# Minibinder design against a fungal cupin-domain protein

The starting design is a 64-residue minibinder that lies along an exposed strand of its target, a fungal cupin type-2 domain-containing protein. All structures and effects described here come from structure prediction, with no binding measurements behind them.

Target sequence: MLAESNNCDFLKKYDGSHVEPLWTVMEAMVPPHPNPKCVPHLWEYEKIKPALLEAGEKVGEYEAERRVLMLVNPNMKAPYTTDTLYAGLQLINPGETAPAHRHRAFALRFIIEGQRGFTAVEGEKIYMNKGDVILTPPWTWHDHGHEGDDVMIWLDGLDLPIFQNIPVNFAENYEERRYPSEKAENSSLKFSWEPVEEALNANKLQVDYADYEYRKPDGKPLSHIIGGEAERINAGGASVTRRETCSRVAHVYAGQGYSELVDVKGNKTVLKWKPNDTFVIPAWSWITHHSEDNVDSYLFSFNDKPLQENLGLYKAETK

Starting binder: MPTDREIDDAWRESRREYRASGRRRDYEFDLGNVRFTADADSPFISQVIRNDDGKAIRVRASPV

Predicted starting complex, target first:
Amino acid sequence: MLAESNNCDFLKKYDGSHVEPLWTVMEAMVPPHPNPKCVPHLWEYEKIKPALLEAGEKVGEYEAERRVLMLVNPNMKAPYTTDTLYAGLQLINPGETAPAHRHRAFALRFIIEGQRGFTAVEGEKIYMNKGDVILTPPWTWHDHGHEGDDVMIWLDGLDLPIFQNIPVNFAENYEERRYPSEKAENSSLKFSWEPVEEALNANKLQVDYADYEYRKPDGKPLSHIIGGEAERINAGGASVTRRETCSRVAHVYAGQGYSELVDVKGNKTVLKWKPNDTFVIPAWSWITHHSEDNVDSYLFSFNDKPLQENLGLYKAETK
Amino acid sequence: MPTDREIDDAWRESRREYRASGRRRDYEFDLGNVRFTADADSPFISQVIRNDDGKAIRVRASPV
């Protein structure tokens, strides 16, 4: 393409005008198909947890405020787990407080382990158990505490990458470390795993694959930007093969298996996973999940499907 | 066979119809290879998707 660089010599006399020829970069501006920058990747929990525990010992509660290891896509930089989604693993030690703040970014938490930790949101103190999803809606006062005896670890899911191109995120700290709250028995911000698993298992004897879509009590997705799903793959079974324009961060709640991905260029990736592993499914990649012969597998995931539907950009295909 | 968009549109409409019907009754209809269901005692709406041979290959569920 050296002849194309010579086709622009006439533009040198206009240097400083802050213009550039579109014709030298047309495909980058108007690509023939979706072109995500993130790549498939898997974080093994058994390799990340020791690092998170070490951070818990070496970085104090006041220094960290929130002790999070960000899951950064290898082909990108923080805050990108995918082109549109952020994931991190957060640890809180017994007796610690993550201080009260509010921000425009939405967050969800999927609880991996620990007992008697809580997220307090706008006066509701919400205790969190393994498999729970807890929401902090945009611009809500929230803090975290831990009344239990062992570390608490969860997966964070946020829309932080959206704000890299729409720079309107901002935050406020509350005047005290905790926003006043009382125990909430039935918060609309908490989604327990048991009803989700019941729904996933309803046709288990007849169908090897089921998925569940999280919805708030008003029937809407978890936020304007981020949706949540759960999936069951029976032992020795597989999911349907599908692709979507949204990206996805998946987390293994239980079971063991692998996922096959084929990206927009036809490159094939196989991700082998175990309980509590987290992995990326890029936009417009074909994805198929397989469970090992001797175990049922259950996945949690979050995505940017709501954003894409609200903008008229969502597309999906199934083989 | 219906497209993914047609399925998603029918899913959204079936949720509206179920809510509007006053809930707590059995609900069932078909769109091509997809059967939408809700049991009066269940907190969930389901769709069962079948392949060309009639085998169920996917169940999608969500709360009412």
């Amino acid at each position: 393409m050296l002849a194309e660089s010579n086709n622009c010599d006439f533009l040198k006399k206009y240097d400083g005008s802050h213009v550039e020829p579109l014709w030298t970069v047309m495909e980058a501006m108007v690509p023939p198909h979706p072109n995500p920058k993130c790549v498939p990747h898997l974080w093994e929990y058994e390799k990340i947890k020791p690092a998170l525990l070490e951070a818990g010992e070496k970085v104090g509660e006041y220094e960290a405020e929130r002790r999070v290891l960000m899951l950064v896509n290898p082909n990108m930089k923080a805050p990108y787990t995918t082109d549109t989604l952020y994931a991190g693993l957060q640890l809180i030690n017994p007796g610690e407080t993550a201080p009260a703040h509010r921000h425009r970014a939405f967050a969800l938490r999927f609880i991996i382990e620990g007992q008697r930790g809580f997220t307090a949101v706008e006066g509701e103190k919400i205790y969190m158990n393994k498999g729970d999803v807890i929401l902090t809606p945009p611009w809500t006062w929230h803090d975290h505490g831990h009344e239990g005896d062992d570390v608490m670890i969860w997966l964070d899911g946020l829309d932080l990458p959206i704000f890299q191109n729409i720079p309107v995120n901002f935050a406020e700290n509350y005047e005290e470390r905790r926003y006043p709250s009382e125990k909430a028995e039935n918060s609309s911000l908490k989604f327990s795993w048991e009803p989700v698993e019941e729904a996933l298992n309803a046709n288990k004897l007849q169908v090897d694959y089921a998925d569940y879509e999280y919805r708030k009590p008003d029937g809407k997705p978890l936020s304007h930007i981020i949706g949540g799903e759960a999936e069951r793959i029976n032992a020795g079974g597989a999911s349907v093969t599908r692709r979507e324009t949204c990206s996805r961060v998946a987390h293994v709640y239980a079971g063991q298996g692998y996922s096959e991905l084929v990206d927009v260029k036809g490159n094939k990736t196989v991700l082998k996973w175990k309980p509590n592993d987290t992995f990326v499914i890029p936009a417009w990649s074909w994805i198929t999940h397989h469970s090992e012969d001797n175990v049922d597998s259950y996945l949690f995931s979050f995505n940017d499907k709501p954003l894409q539907e609200n903008l008229g950009l969502y597309k999906a295909e199934t083989k | 066979m219906p497209t993914d968009r047609e399925i998603d549109d029918a899913w959204r409409e079936s949720r509206r119809e179920y809510r509007a019907s006053g809930r707590r009754r059995d609900y069932e209809f078909d769109l091509g290879n997809v059967r939408f269901t809700a049991d009066a005692d269940s907190p969930f709406i389901s769709q069962v998707i079948r392949n060309d041979d009639g085998k169920a290959i996917r169940v999608r569920a969500s709360p009412v």

The binder's fourth strand pairs with the target's, Val59 and Ala61 making backbone hydrogen bonds to target Tyr209, Asp211 and Glu213. Binder Arg58 adds a salt bridge to Asp211, and Phe44 rests against target Pro195, Ala199 and Tyr212. The binder's first helix faces charged target residues, including Arg215 and Glu309.

Each trial edits the parent, meaning the best design so far, and is compared with it.

## The paired strand and its surroundings

Trial 1 makes A61L, and predicted affinity is higher. Ala61 contributes only backbone hydrogen bonds, to target Asp211 and Glu213. Leucine keeps these and reaches Ala199, Leu200 and Tyr212, probably filling a hydrophobic patch that a methyl group leaves open. Although binder Arg15 loses its packing on target Arg215, this design becomes the parent.

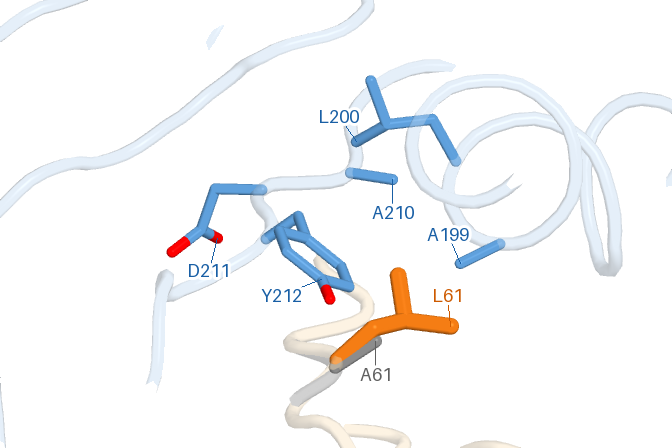
A61L with target Ala199, Leu200 and Tyr212, showing the old side chain in gray, the new in orange and target residues in blue. Each close-up shows one of several predicted models, with close polar atoms joined by dashes; the description keeps to bonds found in a majority of the models.

In trial 2, A56P ranks worse. Ala56, in the loop before the fourth strand, only grazes target Val207, whereas proline packs against it. Proline's restricted backbone may cost more than that contact returns. The parent stays.

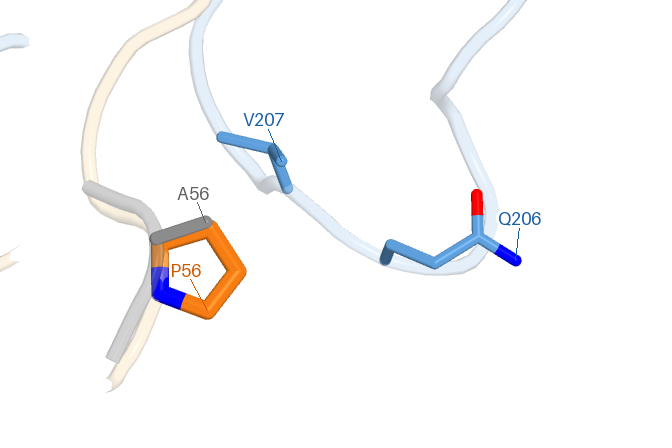
A56P beside target Gln206 and Val207.

D8E, in trial 3, leaves predicted affinity about the same. On the first helix, Asp8 sits near the like-charged target Glu309, while the longer glutamate forms a salt bridge with Lys305. Binder Asp4 and Arg15 gain contacts, and Phe44 loses target Ala202. The apparently better charge pairing brings no net benefit, and the edit is not kept.

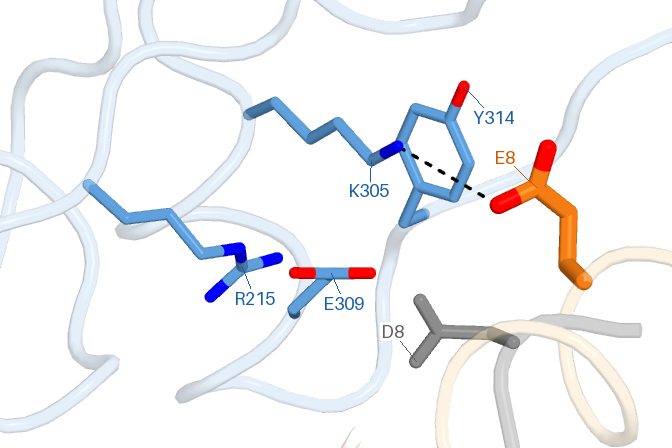
D8E among target Arg215, Lys305, Glu309 and Tyr314.

Trial 4, A40P, is computed to be strongly unfavorable. Neither residue at this loop position holds a steady contact with the target. Elsewhere, binder Asp4 gains contacts with target Ala316 and Glu317, and Phe44 loses Ala202. These shifts hardly explain so large a drop; proline may distort the binder's own loop.

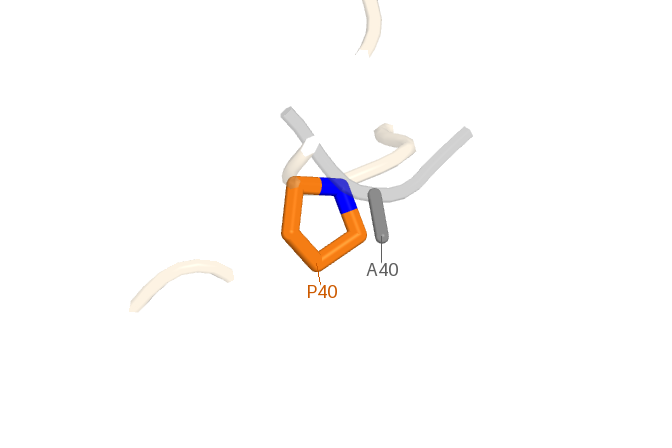
A40P, with the old binder laid onto the new pose and no target residue close enough to draw.

With I57F in trial 5, the design ranks far worse. Ile57 on the fourth strand packs against target Val240, but the phenylalanine variant cannot be placed with confidence, so its contacts are unknown. The ring may be too bulky for this spot.

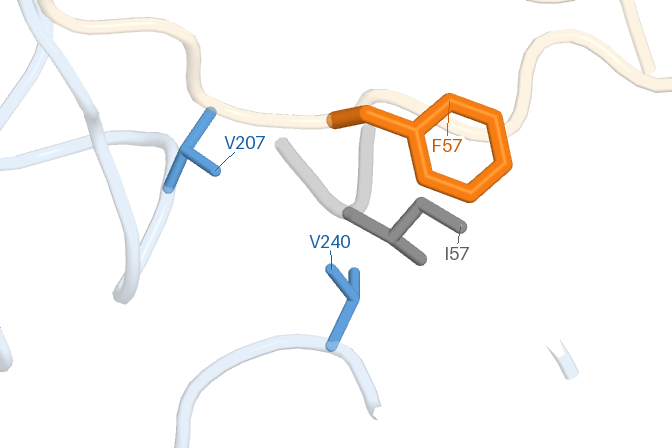
I57F near target Val207 and Val240, with the variant laid onto the earlier design's pose.

Trial 6 makes I57V, and the result ranks better. Valine keeps the contact with target Val240 and, like isoleucine, has the beta-branched shape that suits strands. No new contact accounts for the gain, but the two substitutions together suggest that space here is tight. Val57 joins Leu61 in the parent.

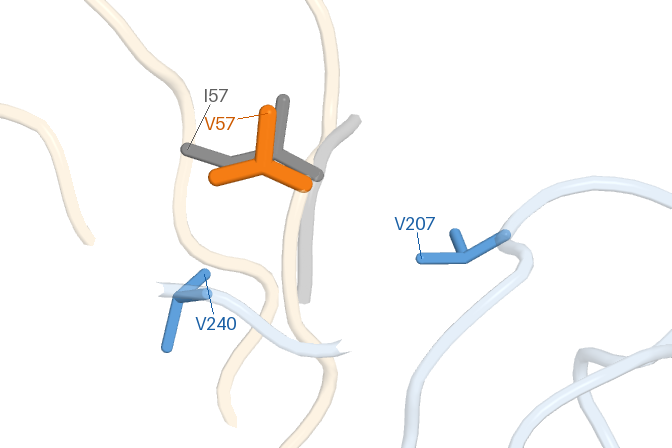
I57V beside target Val207 and Val240.

S62T is computed to be roughly neutral in trial 7. Ser62, on the same strand, brushes target Glu213, while threonine packs against Arg215. Exchanging these contacts seems to matter little, and serine stays.

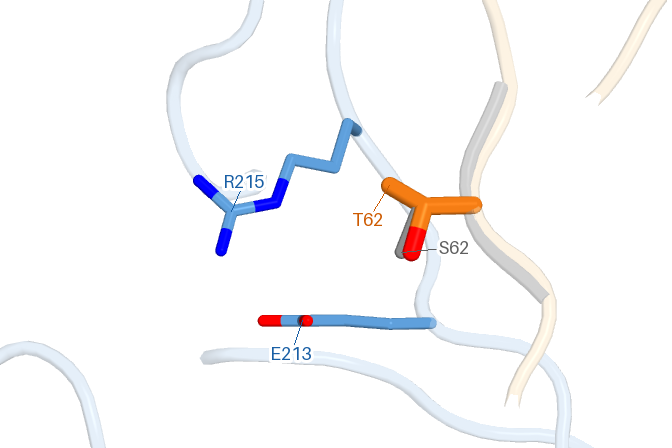
S62T with target Glu213 and Arg215.

## The first helix and the binder's loops

Trial 8 introduces R23G, and predicted affinity is much lower. This loop position has no lasting target contact with either residue, yet the interface changes. Binder Trp11 loses its packing on target Arg215, Arg15 loses a hydrogen bond to the Pro217 backbone and approaches Arg215, and Arg60 loses its salt bridge with Glu213. A flexible glycine may loosen the support for the helix.

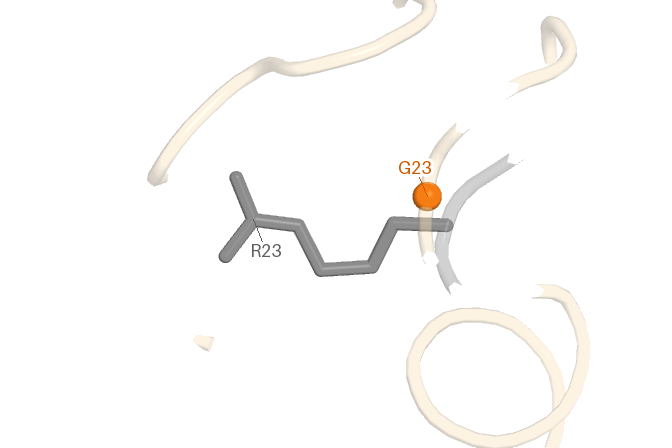
R23G, with no target residue near enough to be drawn.

In trial 9, D4P+W11R+P43S ranks far worse. Asp4 on the helix lightly touches target Tyr314 and Ala316, and proline gives that up. Trp11 packs on target Arg215, whereas arginine sits near that like charge and forms a salt bridge with Glu213. Loop position 43 stays clear of the target. Binder Leu61 gains contact with target Leu200, but the Arg15 hydrogen bond to Pro217 and the Arg60 bridge to Glu213 disappear. No single edit can be blamed, and none is kept.

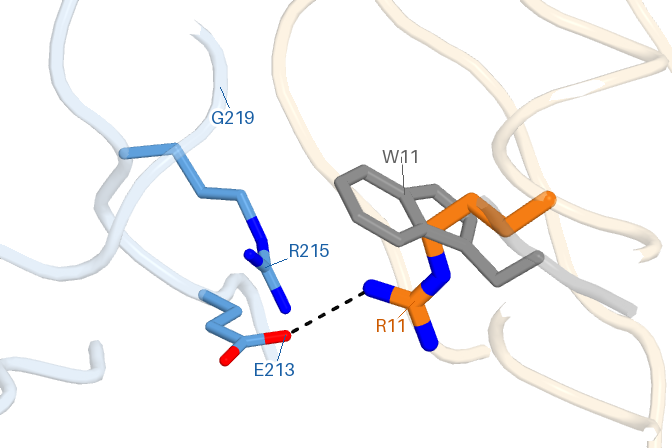
W11R with target Glu213, Arg215 and Gly219.

A56Y, in trial 10, is computed to be very unfavorable. Tyrosine packs on target Gln206 and Val207, going well beyond alanine's glancing contact. Meanwhile, binder Trp11 loses its packing on target Arg215, and Arg15 loses its bond to Pro217. The large ring may shift the binder, gaining contact locally at the helix's expense.

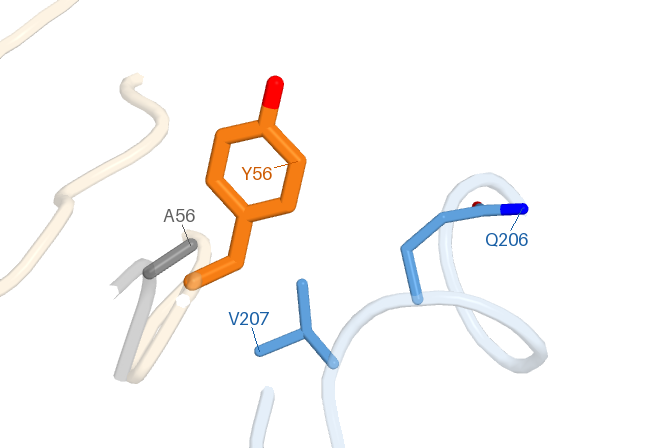
A56Y next to target Gln206 and Val207.

Trial 11 combines D8E+W11R+A56L, and predicted affinity is higher. Glu8 keeps the salt bridge that Asp8 makes with target Arg215 in this parent, though it also comes near Glu213. Arg11 packs on Arg215, as tryptophan does, despite the shared charge. Arginines can stack, and the nearby Glu8 may offset their repulsion. Leu56 covers target Gln206 and Val207, without the helix losses seen with tyrosine.

Binder Asp4 also gains a hydrogen bond to the target's Ala316 backbone. Arg60 gains a salt bridge with Glu229 while nearing Arg242, and Arg12 moves away from Arg215. The credit belongs to the set, and all three edits enter the parent.

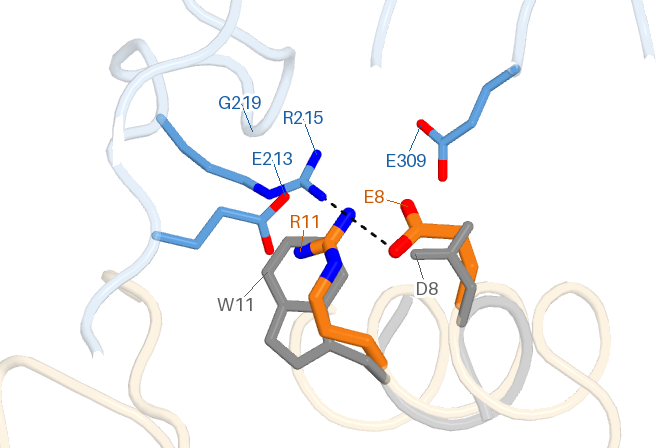
W11R and D8E among target Glu213, Arg215, Gly219 and Glu309.

## Around target Arg215 and the hydrophobic patches

Trial 12 makes R11M, which ranks worse. Unlike arginine, methionine finds no stable target contact. Binder Arg15 loses its bond to the Pro217 backbone, although Arg19 gains one, and Glu8 approaches target Glu309. Removing the like-charge pair with Arg215 is evidently not enough to help.

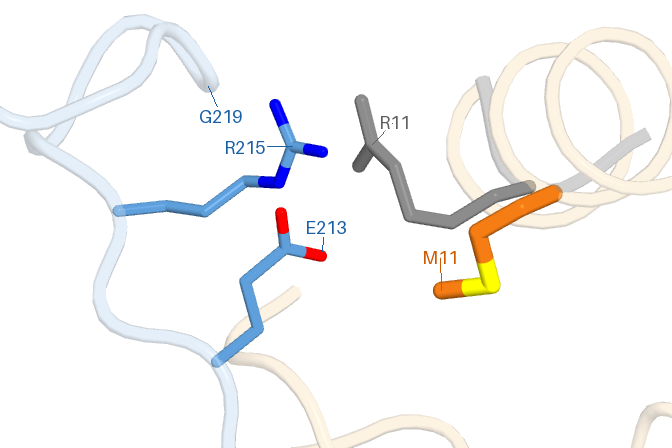
R11M with target Glu213, Arg215 and Gly219.

For R11K, in trial 13, predicted affinity is far lower. Lysine forms a salt bridge with target Glu213 but lies near both Arg215 and Lys305, without arginine's packing. Binder Glu8 again nears Glu309. Positive charge alone does not suffice, which suggests that arginine's flat guanidinium group matters.

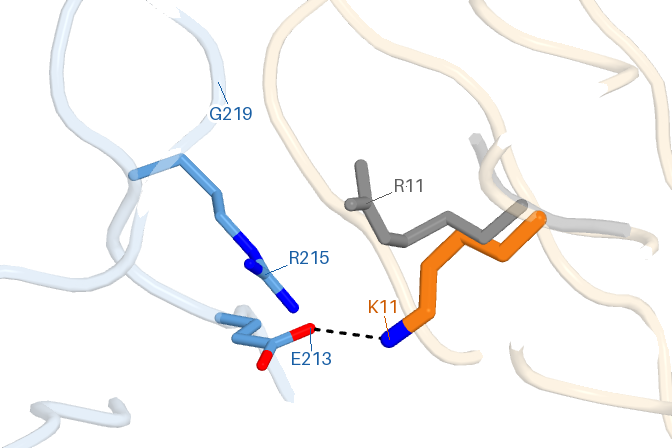
R11K near target Glu213, Arg215 and Gly219.

Trial 14 restores tryptophan with R11W, and it ranks far worse. Trp11 now hydrogen-bonds to target Glu213 instead of packing on Arg215. Binder Glu8 switches its salt bridge from Arg215 to Lys305, Arg15 loses Pro217, and Asp4 moves its hydrogen bond from Ala316 to Glu317. This reversal isolates position 11: with Glu8 and Leu56 present, arginine is strongly preferred, perhaps because it keeps the helix seated.

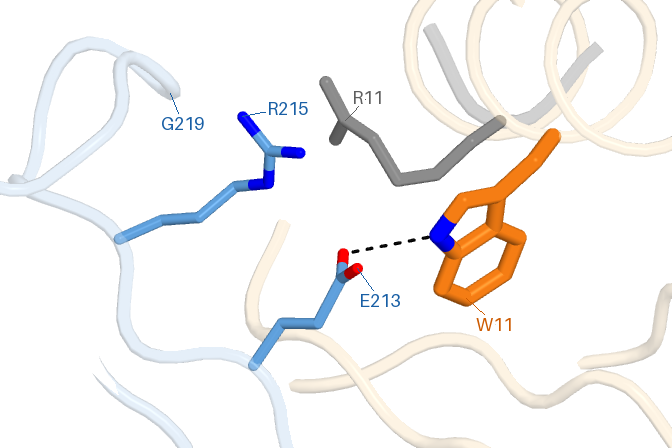
R11W beside target Glu213, Arg215 and Gly219.

In trial 15, R11Y+L56M+L61F is computed to be unfavorable. Tyr11 packs on target Arg215 without a like charge, and Met56 keeps leucine's contacts with Gln206 and Val207. Phe61 retains the backbone bonds and adds Leu200 and Ala202 to the contacts with Ala199 and Tyr212. Binder Phe44 trades Ala202 for Tyr212, Arg15 reaches Gly219, and Glu8 nears Glu309. These contacts neither clearly explain the decline nor single out an edit, and the parent stays.

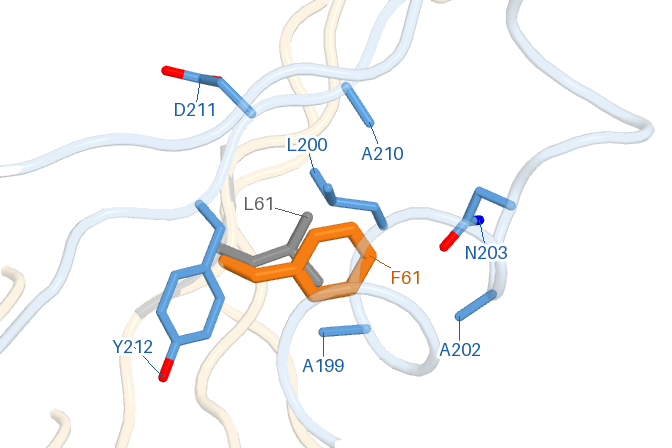
L61F among target Ala199, Leu200, Ala202 and Tyr212.

## The assembled interface

The best design comes from trial 11 and carries D8E+W11R+A56L+I57V+A61L. It ranks far better than the start, and its interface is predicted with confidence.

Final binder: MPTDREIEDARRESRREYRASGRRRDYEFDLGNVRFTADADSPFISQVIRNDDGKLVRVRLSPV

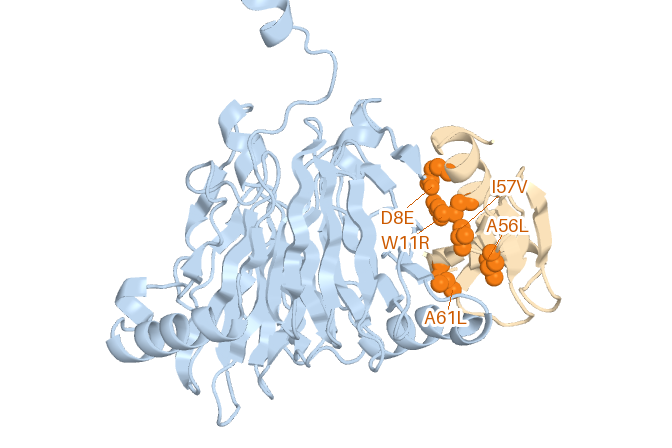
The final complex, with the target pale blue, the binder pale orange and side chains that differ from the start as orange spheres.

## What the target wants

The predictions favor a binder strand that pairs with target Tyr209, Asp211 and Glu213 through positions 59 and 61. They favor leucine at 61 against Ala199 and Tyr212, and a compact valine at 57 against Val240. Leucine at 56 fits over Gln206 and Val207, though it is never tested alone.

Several unedited binder residues also carry the modelled interface. Arg58 and Arg60 pair with target Asp211, and Arg60 also with Glu213 and Glu229. Phe44, Val59 and Pro63 supply nonpolar packing.

On the helix, the preferred arrangement has Arg11 packed on target Arg215 and an acidic residue at 8 bridging to it. Asp4 and Arg15 hydrogen-bond to the target backbone at Ala316 and Pro217.

The predictions argue against tyrosine or proline at 56, phenylalanine at 57, and methionine, lysine or tryptophan in place of Arg11. They also disfavor proline at 40 and glycine at 23, even though those loop positions make no steady contact with the target.